Researcher: The target is the fructose-specific IIB subunit of a bacterial phosphotransferase system (PTS). Its sequence is: MKKIVAITACPTGIAHTFMAAKALETAGKKLNYDIKVETQGATGIKNKITVQEIADADAVIFAVETKVREEERFKDKIIHKISVKEAIKNAEKAINDALAL

The starting design is a 93-residue minibinder: SRESEEAEALLQAFSDRELDKLAAMVDFLIEEGFLKSEEMIEKFLARFYFEYQKYGFSDIATKNTLMKVLGLSEREALEVMRKMDIYVRRKLN

Predicted complex (target, then binder):
């Protein structure tokens, strides 16, 4: 089973990051992938991705409008970087594109 | 779940500007303490989609959603919307 990890982060509020996270989670489940999405916002990091989960990941997605906190965790991974809105509107494409890298 | 799939379909249907406006509306409701959980946010989005299908992206859809999800009277919903409109305009420029 393919393992996907993703970060959503938006500087302007909670709602966009929540929407992108839900879109990615729903799309990953629909495609029969194991997906975990960390959200980063004013209240901190939620559903934080572990070093082991990063190491095991077949794809990494940054769906972000701001700098990712603790980005060094991903220094050895190829990252598919998209906007938050792209993740909301085209989550399946985002996952498939990330896996193709 | 079925509600998660309906929420995803709704979000994919909106234009970029509509998504920005909806997000600002939800942010306002979170900041003011009306939406206190992810479950409440999902309920708001699902109900807004239901109203949107009838009335488009409109004040009527917004009012009906607030009344249904938050249990507000029409007067209370309109007062929330007045404050929300100010917040949304400032956030979207």
């Amino acid at each position: 089973m393919k393992k996907i990890v993703a970060i959503t982060a938006c500087p302007t509020g909670i709602a966009h990051t929540f929407m992108a996270a839900k879109a990615l989670e729903t799309a990953g489940k629909k495609l029969n992938y194991d997906i975990k999405v960390e959200t980063q916002g004013a209240t901190g990091i939620k559903n934080k991705i572990t070093v082991q989960e990063i190491a095991d990941a077949d794809a990494v997605i940054f769906a972000v409008e701001t700098k990712v906190r603790e980005e060094e965790r991903f220094k050895d991974k190829i990252i598919h970087k998209i906007s938050v809105k792209e993740a909301i509107k085209n989550a399946e494409k985002a996952i498939n594109d990330a896996l193709a890298l | 779940s079925r509600e998660s799939e309906e929420a995803e379909a709704l979000l994919q249907a909106f234009s970029d500007r509509e998504l920005d406006k909806l997000a600002a509306m939800v942010d306002f409701l979170i900041e003011e303490g009306f939406l206190k959980s992810e479950e409440m946010i999902e309920k708001f989005l699902a109900r807004f989609y239901f109203e949107y299908q009838k009335y488009g992206f409109s004040d009527i859809a917004t009012k009906n959603t607030l009344m249904k999800v938050l249990g507000l009277s029409e007067r209370e919903a309109l007062e929330v919307m007045r404050k929300m409109d100010i917040y949304v305009r400032r956030k979207l420029n």

Where does it sit on the target?

Modeller: On a mostly helical site. Target helices supply I14, A15, H16, F18, M19, K22, A23, T26, K85, I88 and K89, and loops add T12, G13 and K46. The structures and binding effects here are all computed, so experiments might show something different.

Researcher: Every swap is in the binder, and each variant is compared with the baseline, the best design so far. L11 in helix 1 rests against target M19 and I88, and L19 in helix 2 also meets I88. Rate L11F+L19A as positive, negative or null for affinity.

Modeller: Strongly negative, the predictions say. The variant has no reliable placement on the target. Shortening one leucine may leave a gap at I88, and enlarging the other may crowd the patch, but their effects can't be separated.

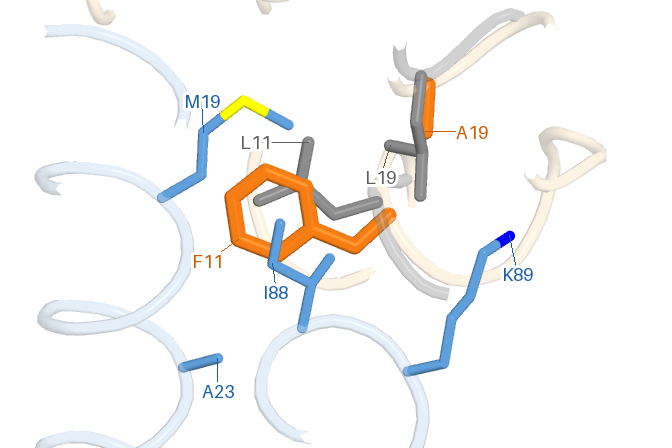
L11F+L19A beside target M19, A23, I88 and K89, with old side chains gray, new ones orange and target residues blue. These views use one predicted model apiece and draw its polar contacts as dashes; the text counts only contacts that most of the models share.

Researcher: D27 in helix 2 lies against target G13 and hydrogen-bonds to the backbone of I14 and A15. True or false: D27F strengthens binding.

Modeller: False; predicted binding gets far weaker, with no dependable structure for the complex. Aspartate can accept hydrogen bonds from the exposed backbone NH groups at the start of a helix, which is probably its job here. Phenylalanine is bulky and has no comparable acceptor.

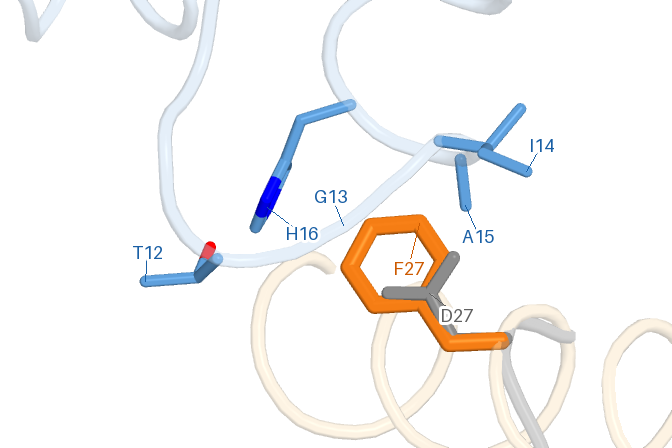
D27F overlaid on the baseline pose, with target T12, G13, I14, A15 and H16.

Researcher: Any binding penalty from D27I, which puts an aliphatic side chain in place of that same backbone-binding aspartate?

Modeller: Yes, a large predicted penalty, and the binder's position becomes uncertain. Isoleucine is smaller than phenylalanine, but it would also leave the target's backbone NH groups without their partner.

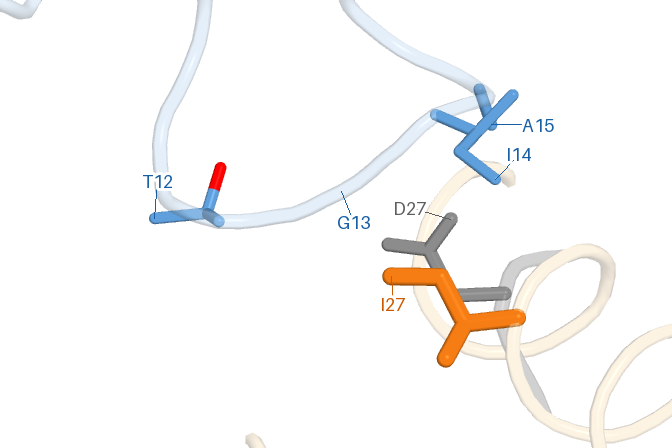
D27I beside target T12, G13, I14 and A15.

Researcher: D16 in helix 2 touches target K85 and forms a salt bridge with K89. Is D16E positive, negative or null?

Modeller: Null is the prediction, so the baseline stays. The glutamate only grazes target K85 and loses the bridge, while binder Q12 gains a backbone hydrogen bond with target K89. Either these changes offset each other or the bridge contributes little.

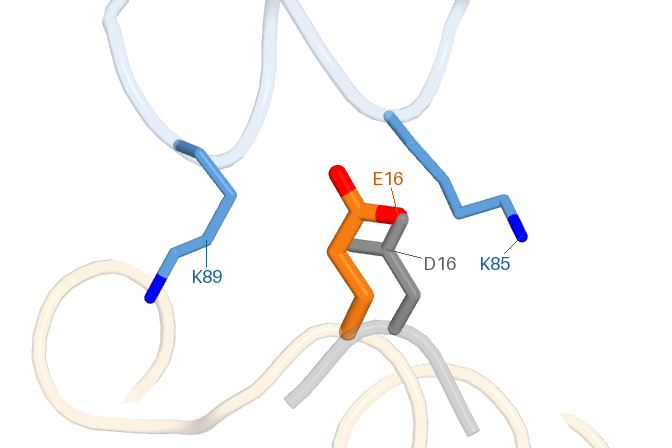
D16E with target K85 and K89.

Researcher: E42 in helix 3 leans on target F18 and pairs with the charge of K22. True or false: E42K improves binding.

Modeller: False; binding is expected to weaken. There is no trustworthy arrangement to read contacts from, but placing a positive charge beside target K22 plausibly turns attraction into repulsion.

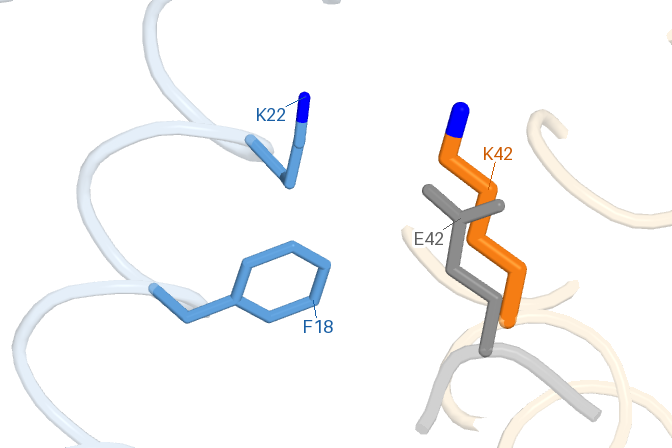
E42K with target F18 and K22.

Researcher: Back to D27 and its hydrogen bonds to the backbone of target I14 and A15. Does D27V carry a penalty?

Modeller: Yes, a heavy one in the predictions, and the complex is again poorly defined. Valine is close to aspartate in size, so the three nonpolar replacements together point to lost hydrogen bonding more than to bulk.

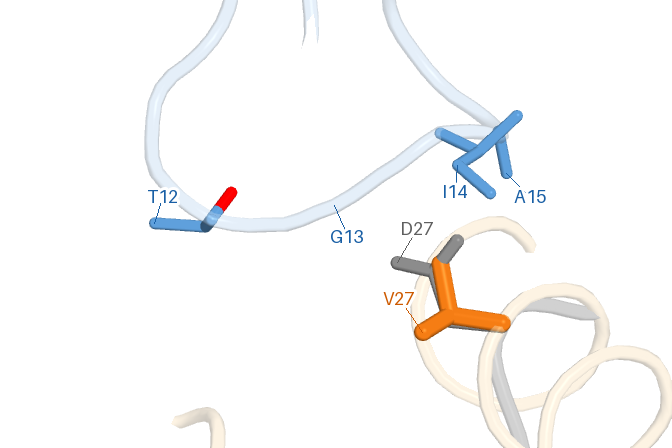
D27V overlaid on the baseline pose, with target T12, G13, I14 and A15.

Researcher: D20 in helix 2 hydrogen-bonds to target H16 and bridges to K85. Binder K91, in helix 5, touches target T12 and hydrogen-bonds to its backbone. How would you rate D20H+K91T?

Modeller: Very negative for predicted affinity, with no clear binding geometry. Histidine removes the negative charge facing target K85, and threonine may be too short to reach T12. Either swap, or both, could be responsible.

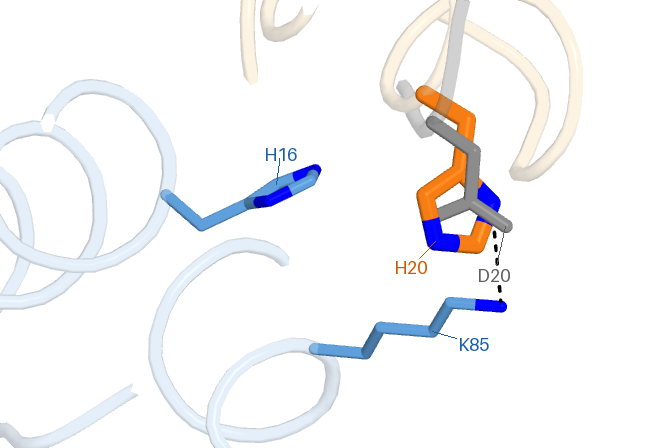
The D20H swap with target H16 and K85.

Researcher: In helix 3, E42 contacts target F18 and K22, while L45 just brushes target F18 and M19. True or false: E42R+L45R tightens binding.

Modeller: False; modelled binding is much weaker, and the new contacts can't be assigned reliably. Arginine at 42 may repel target K22, and at 45 it brings charge toward a hydrophobic patch. The share of each is unknown.

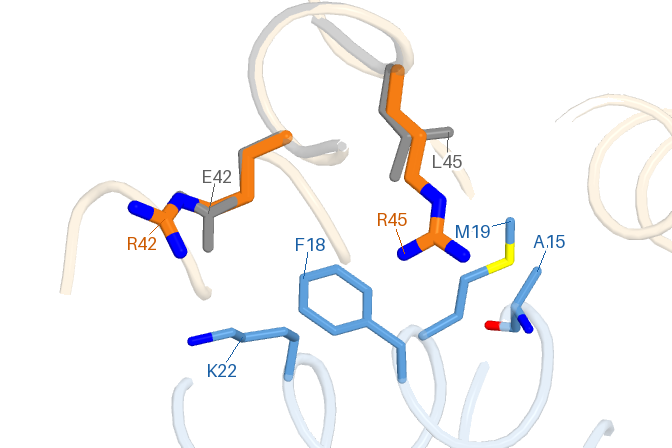
E42R+L45R overlaid on the baseline pose, with target A15, F18, M19 and K22.

Researcher: E8 in helix 1 sits against target T26. Any binding penalty from E8V?

Modeller: None; it's a large predicted bonus, and this variant becomes the baseline. V8 nestles against target K22, A23 and T26. A lysine's hydrocarbon stem, an alanine and a threonine methyl offer a nonpolar surface that probably suits valine better than a carboxylate. Elsewhere, binder A23 gains contact with target M19, binder E42 now packs against target K22, and binder E38 loses its salt bridge to that lysine.

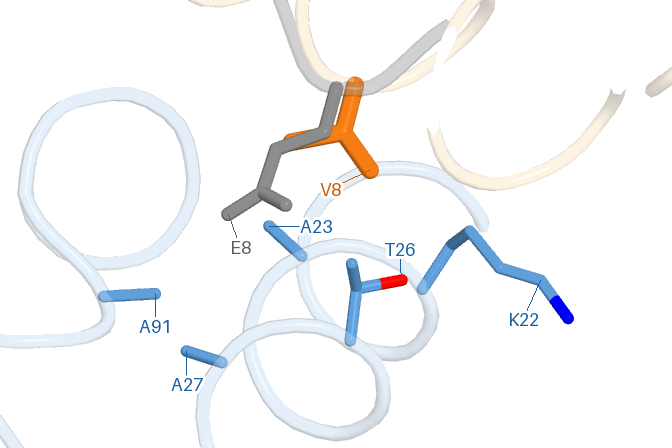
E8V with target K22, A23, T26, A27 and A91.

Researcher: In this baseline, E38 and E42 of helix 3 both touch target F18. E38 forms a salt bridge with target K46, and E42 with target K22. Rate E38D+E42V.

Modeller: Positive, by prediction, and both swaps join E8V in the baseline. D38 keeps the contacts with target F18 and K46. V42 gives up its salt bridge but still lies against F18 and K22. Nonpolar packing beside the aromatic ring may be worth more than that charge pair, though neither swap is seen alone.

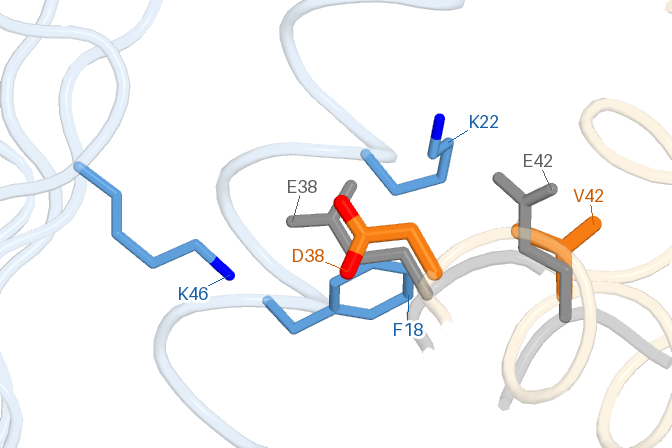
E38D+E42V with target F18, K22 and K46.

Researcher: S4 in helix 1 is only just in reach of target K22 and T26. True or false: S4D strengthens binding.

Modeller: False; computed binding is essentially unchanged, and serine stays. D4 does contact target K22 and form a salt bridge with it. At the edge of the interface, that pairing may only repay the cost of drawing the charges away from water.

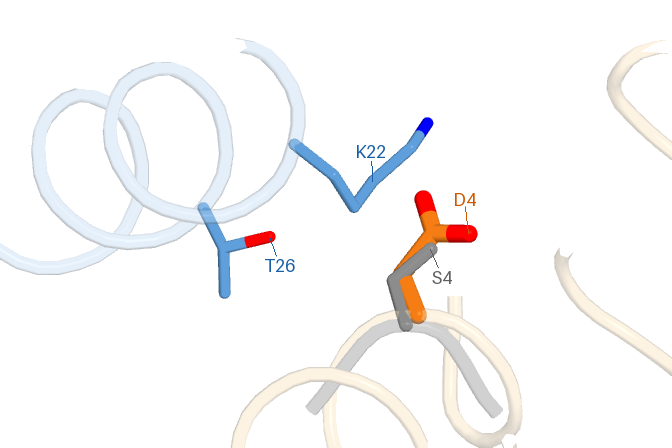
S4D with target K22 and T26.

Researcher: S15, in the loop between helices 1 and 2, skims target K89. Does S15E cost anything?

Modeller: No cost is predicted, and no bonus either, so it isn't kept. The glutamate makes equally slight contact with K89. Having an opposite charge nearby apparently isn't enough to create a useful pair.

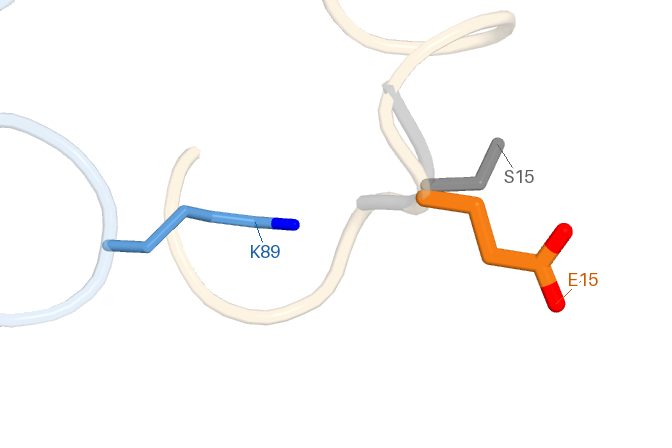
S15E with target K89.

Researcher: D20 still has its hydrogen bond to target H16 and its salt bridge to K85. Positive, negative or null for D20W?

Modeller: Negative, as modelled. Tryptophan rests against H16 but makes neither polar interaction. Binder L11 and Q12 gain backbone hydrogen bonds with target K89, and binder D16 shifts its salt bridge from target K89 to K85. Those changes seem not to make up for the missing carboxylate.

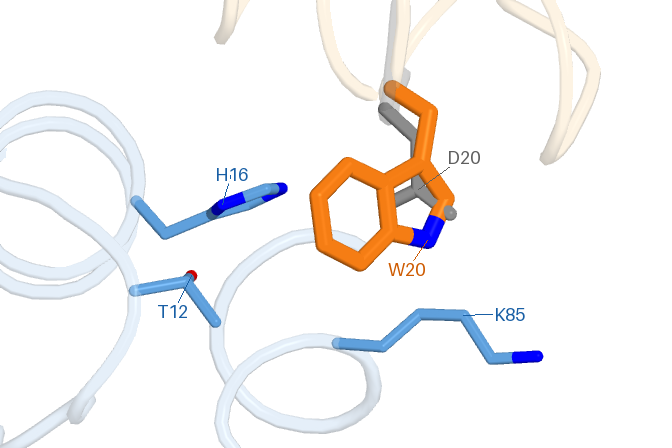
D20W with target T12, H16 and K85.

Researcher: Take the same aspartate, paired with target H16 and K85, and make it small and neutral. True or false: D20T improves binding.

Modeller: False; predicted binding drops. Threonine hardly reaches H16, and binder D16 loses its bridge to target K89. Since large and small replacements both fall short, the likely requirement is aspartate's ability to engage H16 and K85 together.

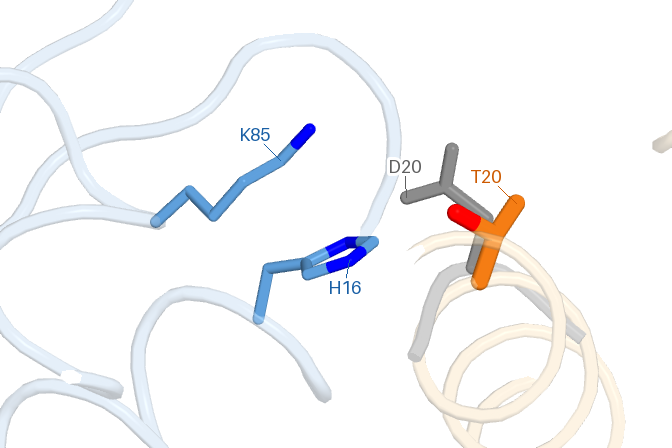
D20T with target H16 and K85.

Researcher: D38 in helix 3 touches target F18 and bridges to K46. Any penalty from D38S?

Modeller: None expected, and no gain, so D38 remains. Serine keeps the F18 contact without the salt bridge, which suggests that the pairing with K46 adds little.

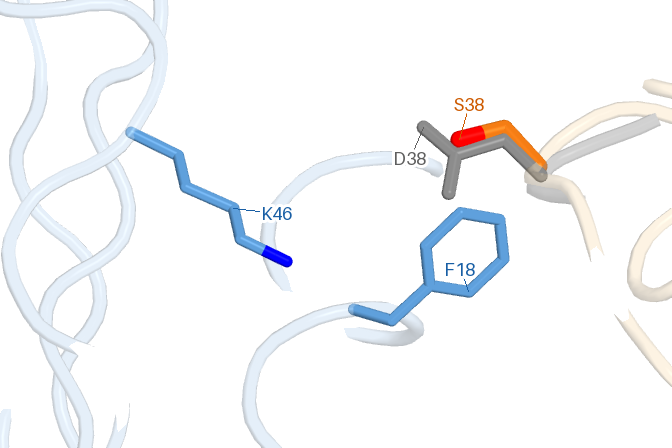
D38S with target F18 and K46.

Researcher: F14, in the loop after helix 1, has a backbone hydrogen bond with target K89. How does F14L rate?

Modeller: Positive for predicted affinity, and it enters the baseline. L14 keeps that bond, binder L11 gains another backbone hydrogen bond with target K89, and binder D16 loses its contacts with target K85 and K89. The smaller side chain may let the loop settle differently, but the contacts alone don't explain the gain.

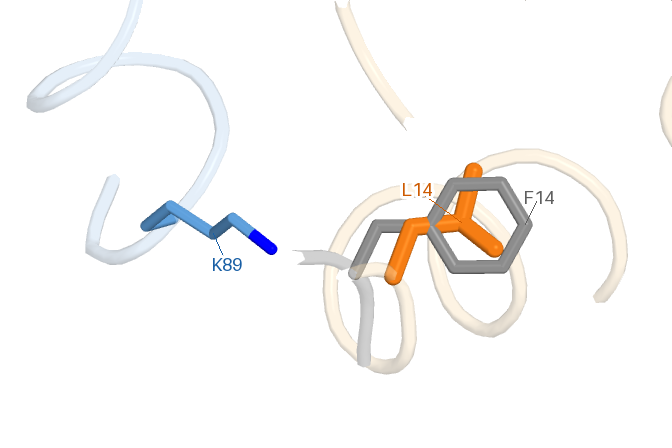
F14L with target K89.

Researcher: E5 in helix 1 makes only glancing contact with target T26. Is there a penalty for E5S?

Modeller: Neither penalty nor bonus is predicted, and the baseline holds. Serine is just as marginal at T26, so this position probably contributes little to the interface.

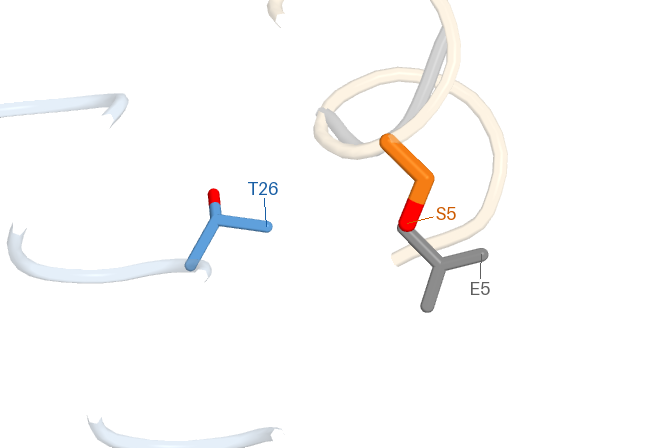
E5S with target T26.

Researcher: Which design ranks highest overall?

Modeller: The one carrying E8V+F14L+E38D+E42V. It is predicted to bind far better than the start, with a confidently modelled interface. Its sequence is: SRESEEAVALLQALSDRELDKLAAMVDFLIEEGFLKSDEMIVKFLARFYFEYQKYGFSDIATKNTLMKVLGLSEREALEVMRKMDIYVRRKLN

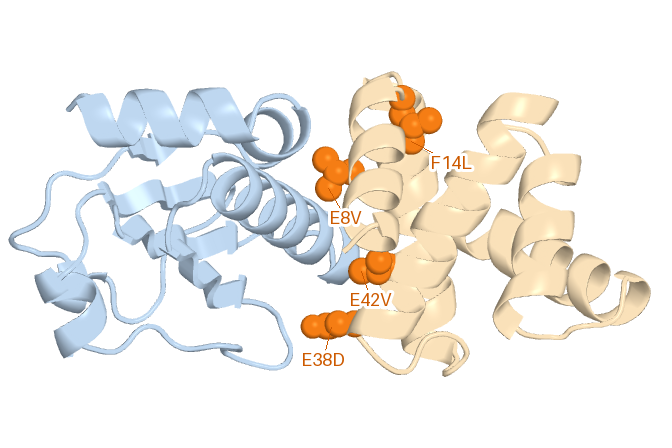
The whole final complex, with the target pale blue, the binder pale orange and the side chains that differ from the start as orange spheres.

Researcher: So what does this target want from a binder?

Modeller: The predictions favor two aspartates on binder helix 2: D27 for the backbone of target I14 and A15, and D20 for target H16 and K85. Around them they favor nonpolar packing. Binder V8 fits against target K22, A23 and T26, the clearest gain from a single swap. Binder L11, L19, L22 and A23 cover the patch formed by target M19 and I88, while binder I41 and V42 meet target F18. Leucine is preferred to phenylalanine at binder position 14, where the link to target K89 is a backbone hydrogen bond.

They disfavor nonpolar side chains at binder position 27, losing the aspartate at 20, positive charge at 42, and the combination L11F+L19A. Although the site is rich in lysines, salt bridges from binder positions 4, 16 and 38 appear to add little predicted affinity. Keep the two anchoring aspartates, and give the target's nonpolar surfaces compact hydrophobic partners.